# Binding an Ecp2 effector domain with a helical minibinder

How can a binder cover exposed nonpolar side chains on β-strands while also satisfying the charges and backbone groups of neighboring loops? This site on an Ecp2 effector domain-containing protein from Sordariomycetes poses that problem for a 64-residue minibinder.

Target: MVPLSLSTIAVLASSSLVMAMPAPASNDNGAEAFSWENWVEGIIADPNGNHLSPEDAVEASKAAEAKRSLETRDASCRGDDVAEKSAYVPDAVACINQLASYGDKACKANSAVTVMCKIGGAQITAVVPGGRYPTSDTCQNMARAAGKIMDKCTRADQTVNGADYSFGNGNIAIQLSAPTDD

Starting binder: MSDKKRKRLEAFLKEFKKYADRLDEANAKGINVSDLMDEALKFAIKSGFFHIFVDFLKEFLKNN

Predicted starting complex, target first:
């Protein structure tokens, strides 16, 4: 009697349980204090997951900003004296959300100054000096850099201006600002 | 603009002009400018005047 060839097939169906995806810790670290870097990492880890919408993230950031309103700005932030060229935070967040959602797709800097995103009152720009273009980084790495700029440089009046290097390519500087006039 | 911010800008522009002059000289001599441009970029980012570097870079590239 050959009783159960079907039972061996059913056992192989459970091999997907062996895939222990390293759970990204940043999404579930709780709600101690809002940070744009943590918000961006949550989108990158699970673009379809339960993370704050751009609008809800802006509201969460206002509460955190009120708590730290007297802190000194990082030197990489544009000074208060040029606030009129600063991005509008909700629109900057929309740009960051878009870039983070693209994941590991290549965001290409094809010239010395390349616009990666322009939404309303915000622009994310890749700057590549010294003829080292074309070059690229992942869109998520550009979003990571923009999230770091948001954490360091966001003002209580809902403006932000700053720059930092892209996370995966030291030849690319990321600028977050108002749209440039082209 | 406050006096503190104006002094920061003036200090930046003084030092950045040295980079700009060195870059213009190297370019006129046909010397590779990539490393010096990276130094200028790093300085502008750390100083908080990245927008001035971008304006300079755009103008510098028009002359190439």
């Amino acid at each position: 009697m050959v009783p159960l060839s079907l039972s061996t097939i059913a056992v192989l169906a459970s091999s997907s349980l062996v895939m222990a995806m390293p759970a990204p810790a940043s999404n579930d670290n709780g709600a101690e204090a809002f940070s744009w870097e943590n918000w961006v990492e949550g989108i990158i880890a699970d673009p379809n997951g339960n993370h704050l919408s751009p609008e809800d993230a802006v509201e969460a950031s206002k509460a955190a900003e009120a708590k730290r309103s007297l802190e000194t700005r990082d030197a990489s932030c544009r000074g208060d004296d040029v606030a009129e060229k600063s991005a509008y935070v909700p629109d900057a967040v929309a740009c960051i959300n878009q870039l983070a959602s693209y994941g590991d797709k290549a965001c290409k800097a094809n010239s010395a100054v390349t616009v990666m995103c322009k939404i309303g009152g915000a622009q994310i720009t890749a700057v590549v000096p010294g003829g080292r273009y074309p070059t690229s980084d992942t869109c998520q790495n550009m979003a990571r850099a923009a999230g770091k700029i948001m954490d360091k440089c966001t003002r209580a009046d809902q403006t932000v201006n700053g720059a930092d290097y892209s996370f995966g390519n030291g030849n690319i500087a990321i600028q977050l600002s108002a749209p440039t006039d082209d | 603009m406050s006096d503190k911010k104006r002094k920061r800008l003036e200090a930046f522009l003084k030092e950045f002009k040295k980079y700009a002059d060195r870059l213009d000289e190297a370019n006129a001599k046909g010397i590779n400018v990539s490393d010096l441009m990276d130094e200028a970029l790093k300085f502008a980012i750390k100083s908080g005047f990245f927008h001035i570097f971008v304006d300079f870079l755009k103008e510098f590239l028009k002359n190439n």

All structures and binding outcomes here are computed, not measured. Each design makes substitutions in the best binder so far, called the reference.

## Design 1

His51, in binder helix 3, hydrogen-bonds to target Arg78 and lies against Arg78 and Val82. Is binding preserved, improved, or reduced following H51W?

Prediction: Reduced. No reliable bound structure emerges. The larger indole may fit poorly where histidine makes its hydrogen bond.

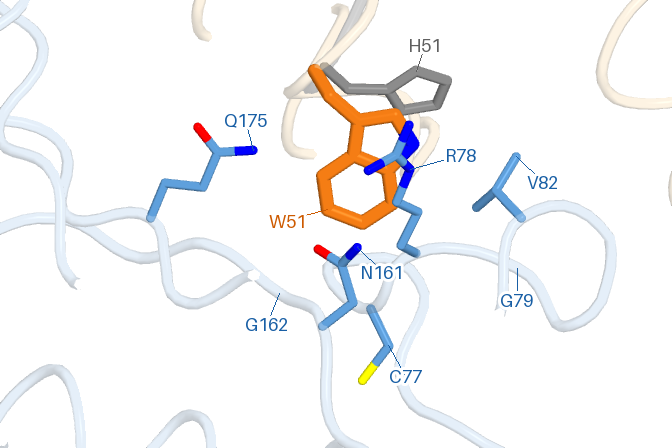
H51W overlaid on the reference pose near target Arg78 and Val82, with the old side chain gray, the new one orange and target residues blue. The close-ups each come from a single predicted structure, whose polar contacts are dashed; the text goes by what most predictions agree on, which may be fewer bonds.

## Design 2

Phe53, in helix 3, rests on target Pro129. Can the F53P variant out-bind the reference?

Prediction: No, it falls short. Its placement is uncertain; proline probably disrupts the helix as well as removing an aromatic contact.

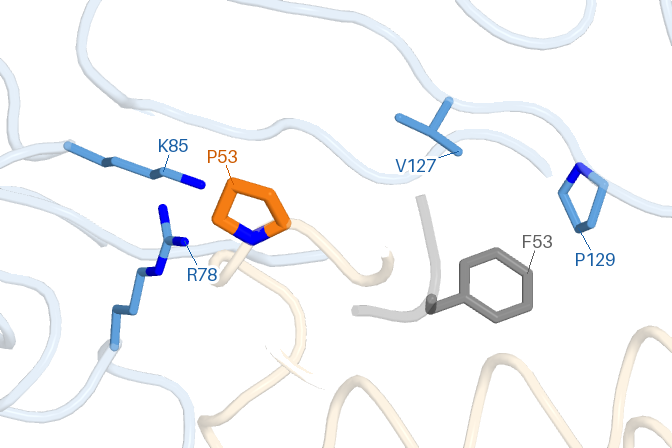
F53P overlaid on the reference pose near target Val127 and Pro129.

## Design 3

Leu41, in helix 2, contacts target Pro129, Tyr165 and Ala173. Does L41D improve binding, or is it a liability?

Prediction: It's a liability. No dependable complex results, plausibly because burying a carboxylate in this largely nonpolar patch is costly.

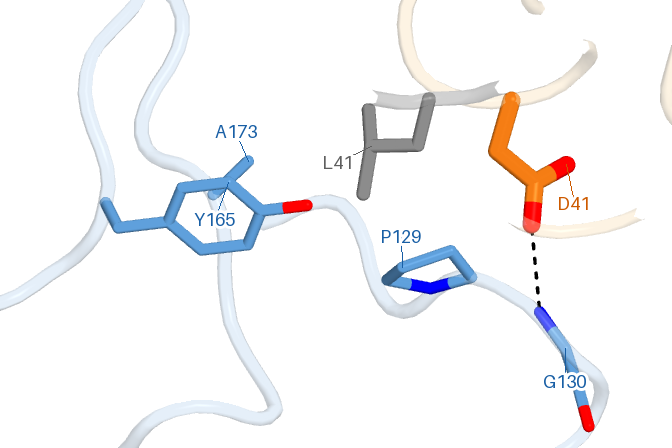
L41D near target Pro129, Tyr165 and Ala173.

## Design 4

Ser47, in helix 2, grazes target Ala75, while Phe50, in helix 3, nestles against target Val127, Ala163, Ala173 and Gln175. Does S47D with F50W reduce affinity?

Prediction: Yes, affinity seems to decrease. The bound arrangement is unclear. Tryptophan may crowd the strands, but either substitution could be responsible.

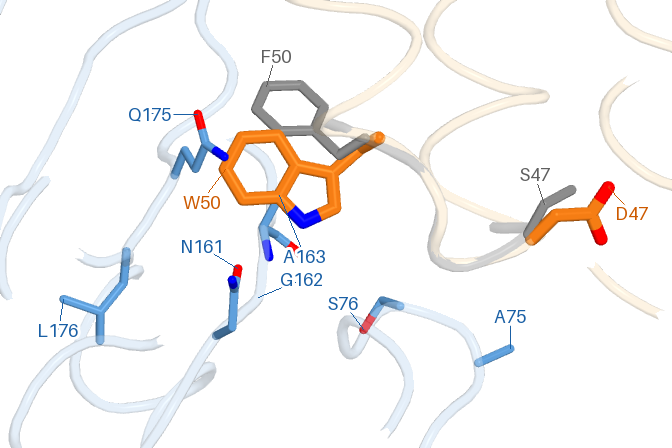
S47D and F50W overlaid on the reference pose near target Ala75, Ala163 and Gln175.

## Design 5

Met37, in helix 2, touches target Pro129 and Gly130, while binder Phe50 covers the strands. Is this binder improved by M37R with F50Y?

Prediction: It appears not; binding worsens. No convincing placement emerges. Both substitutions add polarity at packing contacts, a possible cost that cannot be assigned to either alone.

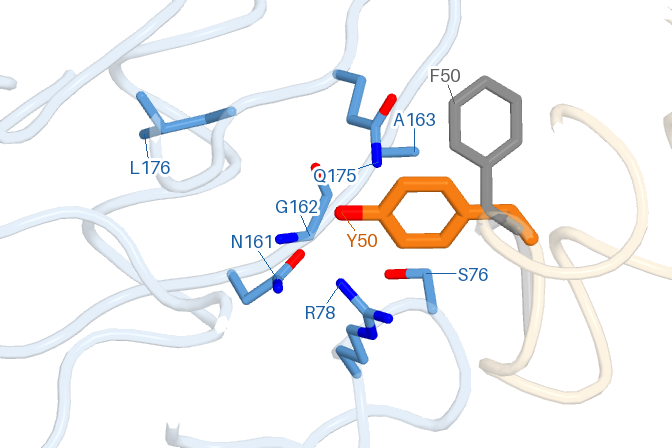
F50Y overlaid on the reference pose near target Ala163 and Gln175.

## Design 6

Ile45, in helix 2, leans on target Tyr165. Is binding preserved, improved, or reduced following I45A?

Prediction: Reduced. The complex is uncertain, but alanine is probably too short to cover the tyrosine ring.

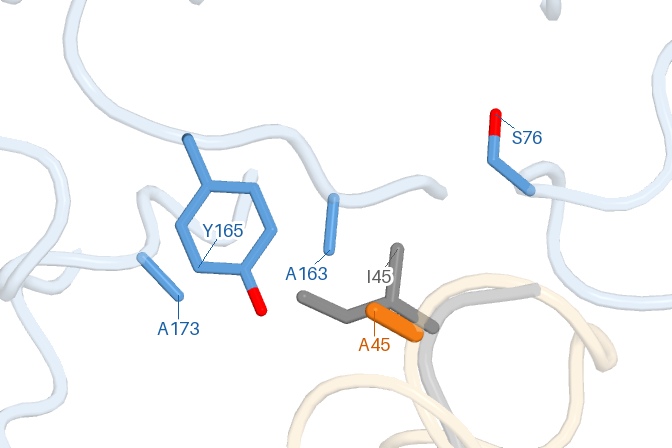
I45A overlaid on the reference pose near target Ala163 and Tyr165.

## Design 7

Lys5, in helix 1, lies against target Asp81. Can the K5T variant out-bind the reference?

Prediction: Yes, by a wide margin, and K5T is carried forward. Thr5 hydrogen-bonds to the backbone of target Gly79 and contacts Asp80. Binder Arg8 gains a hydrogen bond to the target's Ala75 backbone, and binder Ile45 reaches target Ala163 and Asp164. A shorter side chain may let the binder settle more closely.

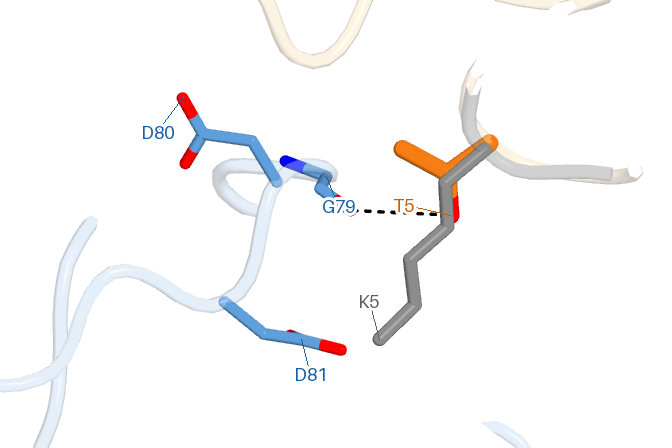
K5T near target Gly79, Asp80 and Asp81.

## Design 8

Lys42, in helix 2, only brushes target Tyr165. Does K42D improve binding, or is it a liability?

Prediction: Neither; it's about neutral, so the reference stands. Asp42 hydrogen-bonds to target Tyr165, and binder Leu57 regains contact with target Ala112. The new bond may merely repay the cost of displacing water.

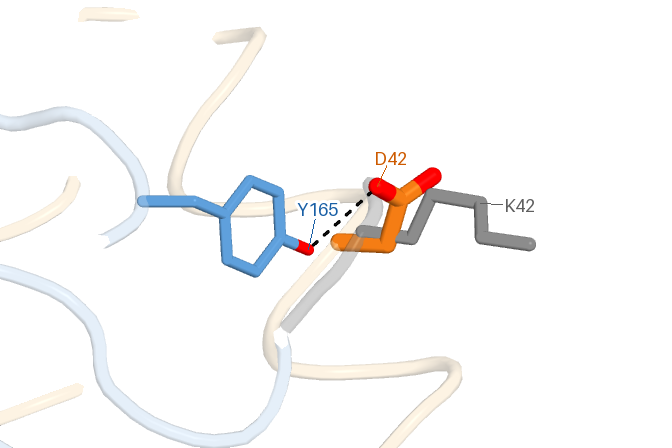
K42D beside target Tyr165.

## Design 9

Leu61, in helix 3, skims target Ala112, and binder Lys42 still brushes target Tyr165. Does K42D with L61V reduce affinity?

Prediction: No, affinity seems to increase, and both substitutions are kept. Design 8's new contacts recur, Val61 lightly touches target Ala112 and Tyr133, and binder His51 loses its hydrogen bond to target Arg78. Since K42D alone is neutral, L61V appears to make the difference, at least alongside Asp42. The contacts do not explain why.

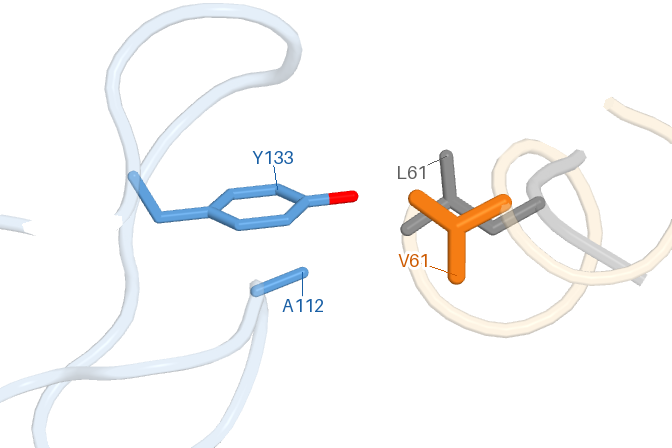
L61V near target Ala112 and Tyr133.

## Design 10

In helix 3, His51 rests against target Arg78, and Val54 against target Val127. Is this binder improved by H51W with V54F?

Prediction: It appears not; binding worsens sharply. Both contacts persist, and Phe54 also reaches target Val113 and Gln175. However, binder Thr5, Gly48 and Leu57 lose contacts with target Asp80, Gly79 and Ala112, respectively. The added bulk may shift the binder, though each substitution's share is unknown.

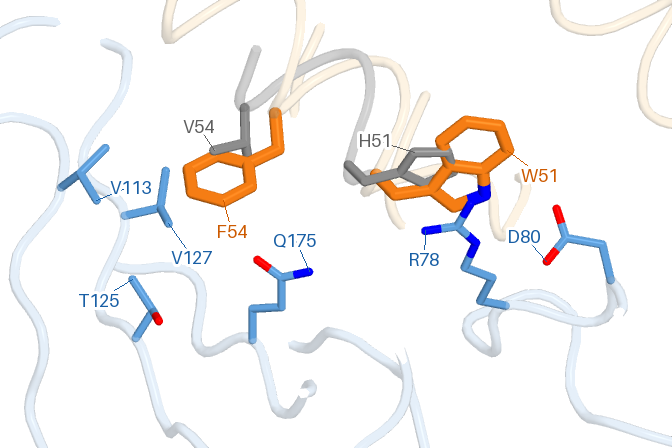
H51W and V54F near target Arg78, Val113, Val127 and Gln175.

## Design 11

Binder Leu41 still spans target Pro129, Tyr165 and Ala173. Is binding preserved, improved, or reduced following L41A?

Prediction: Improved, and L41A joins the reference. Ala41 touches only target Pro129, and binder Met37 leaves target Pro129 and Gly130. However, binder Asp42 settles against target Tyr165, while binder Asp38 and His51 gain hydrogen bonds to the target's Gly130 backbone and Arg78, respectively. A small nonpolar residue may let its neighbors fit better.

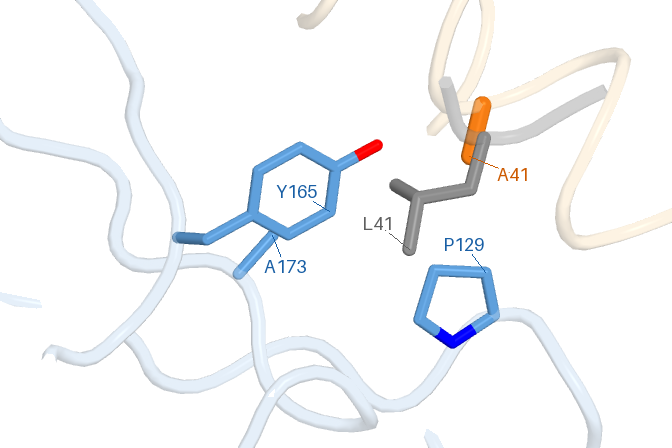
L41A near target Pro129, Tyr165 and Ala173.

## Design 12

Binder Ala41 contacts just target Pro129. Can the A41Y variant out-bind the reference?

Prediction: No, it falls far short. Tyr41 additionally reaches target Tyr165 and Ala173, but binder Asp42 stops packing against Tyr165 and binder Arg8 loses its bond to target Ala75. The ring probably acts as a wedge.

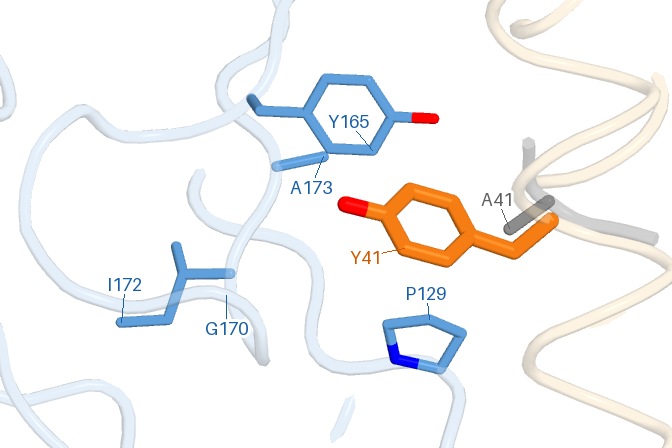
A41Y near target Pro129, Tyr165 and Ala173.

## Design 13

Phe49, in helix 3, covers target Gly79 and Asp80. Does F49T improve binding, or is it a liability?

Prediction: It's a major liability. Thr49 makes no lasting target contact. Binder Thr5 and His51 lose interactions with target Asp80, and binder Gly48 loses its backbone bond to target Gly79. The ring likely steadies this loop for its neighbors.

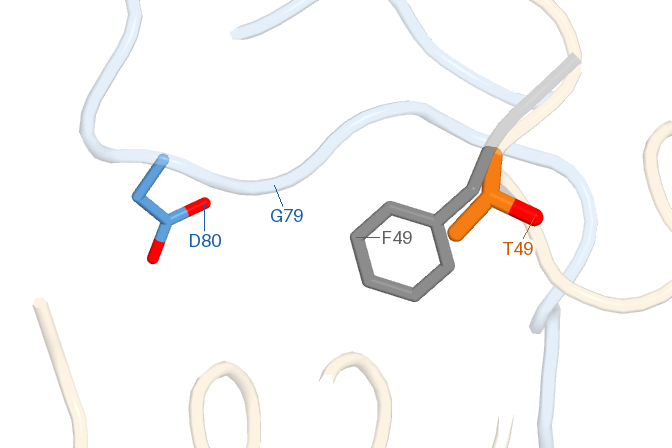
F49T near target Gly79 and Asp80.

## Design 14

Asp35, in helix 2, forms a salt bridge with target Arg132. Lys58, in helix 3, forms another with target Asp182 and touches target Val113. Does D35P with K58F reduce affinity?

Prediction: Yes, affinity seems to decrease. Pro35 has no consistent contact, and Phe58 only grazes Asp182. Losing either salt bridge, or straining the helix with proline, could explain this.

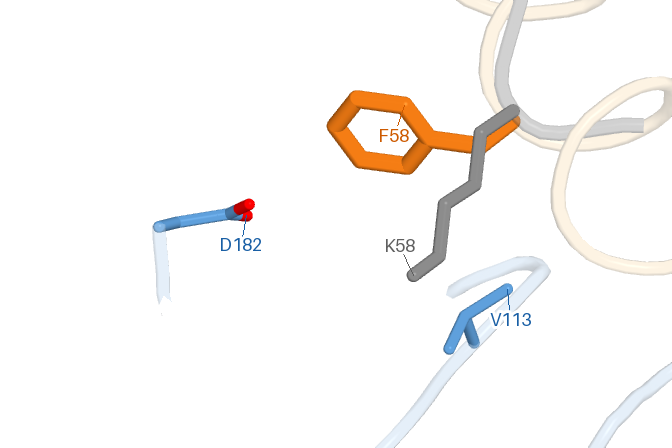
K58F near target Val113 and Asp182.

## Design 15

Binder Thr5 now simply rests against target Asp80. Is this binder improved by T5E?

Prediction: It appears not; binding hardly changes, and Thr5 stays. Glu5 only skims target Gly79. The earlier gain may therefore owe more to removing lysine than to threonine's own contacts.

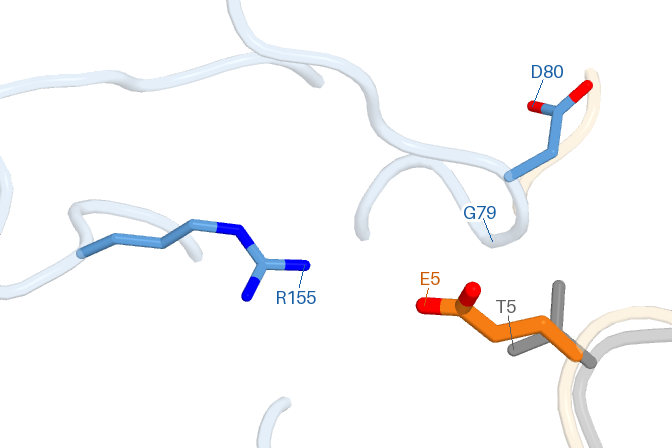
T5E near target Gly79, Asp80 and Arg155.

## What this target wants

Design 11 is the best overall. It carries K5T, L41A, K42D and L61V and is predicted to bind far better than the start, in a confidently modelled complex.

Final binder: MSDKTRKRLEAFLKEFKKYADRLDEANAKGINVSDLMDEAADFAIKSGFFHIFVDFLKEFVKNN

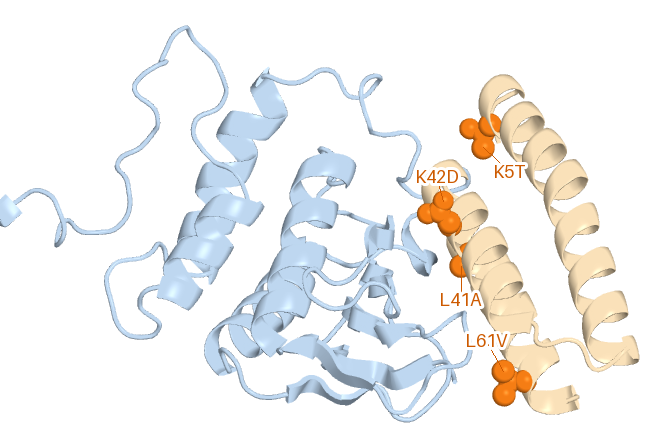
The final complex, with the target pale blue, the binder pale orange and side chains that differ from the start as orange spheres.

The predictions favor a nonpolar center: binder Ile45, Phe50 and Val54 on the target's strands, with aromatic Phe49 and Phe53 against its loops. Around it, they favor polar partners: binder Asp35 and Asp38 for target Arg132, binder Lys58 for target Asp182, binder His51 for target Arg78 and Asp80, and binder Arg8 and Gly48 for exposed backbone. Several of these roles rest on modelled contacts or paired substitutions alone.

In the binder, predicted affinity is best with a small nonpolar residue at 41, threonine or glutamate rather than lysine at 5, and Val61 alongside Asp42. The predictions discourage aspartate or a large ring at 41, trimming Ile45 or Phe49, adding bulk around His51, and placing proline within the contacting helices.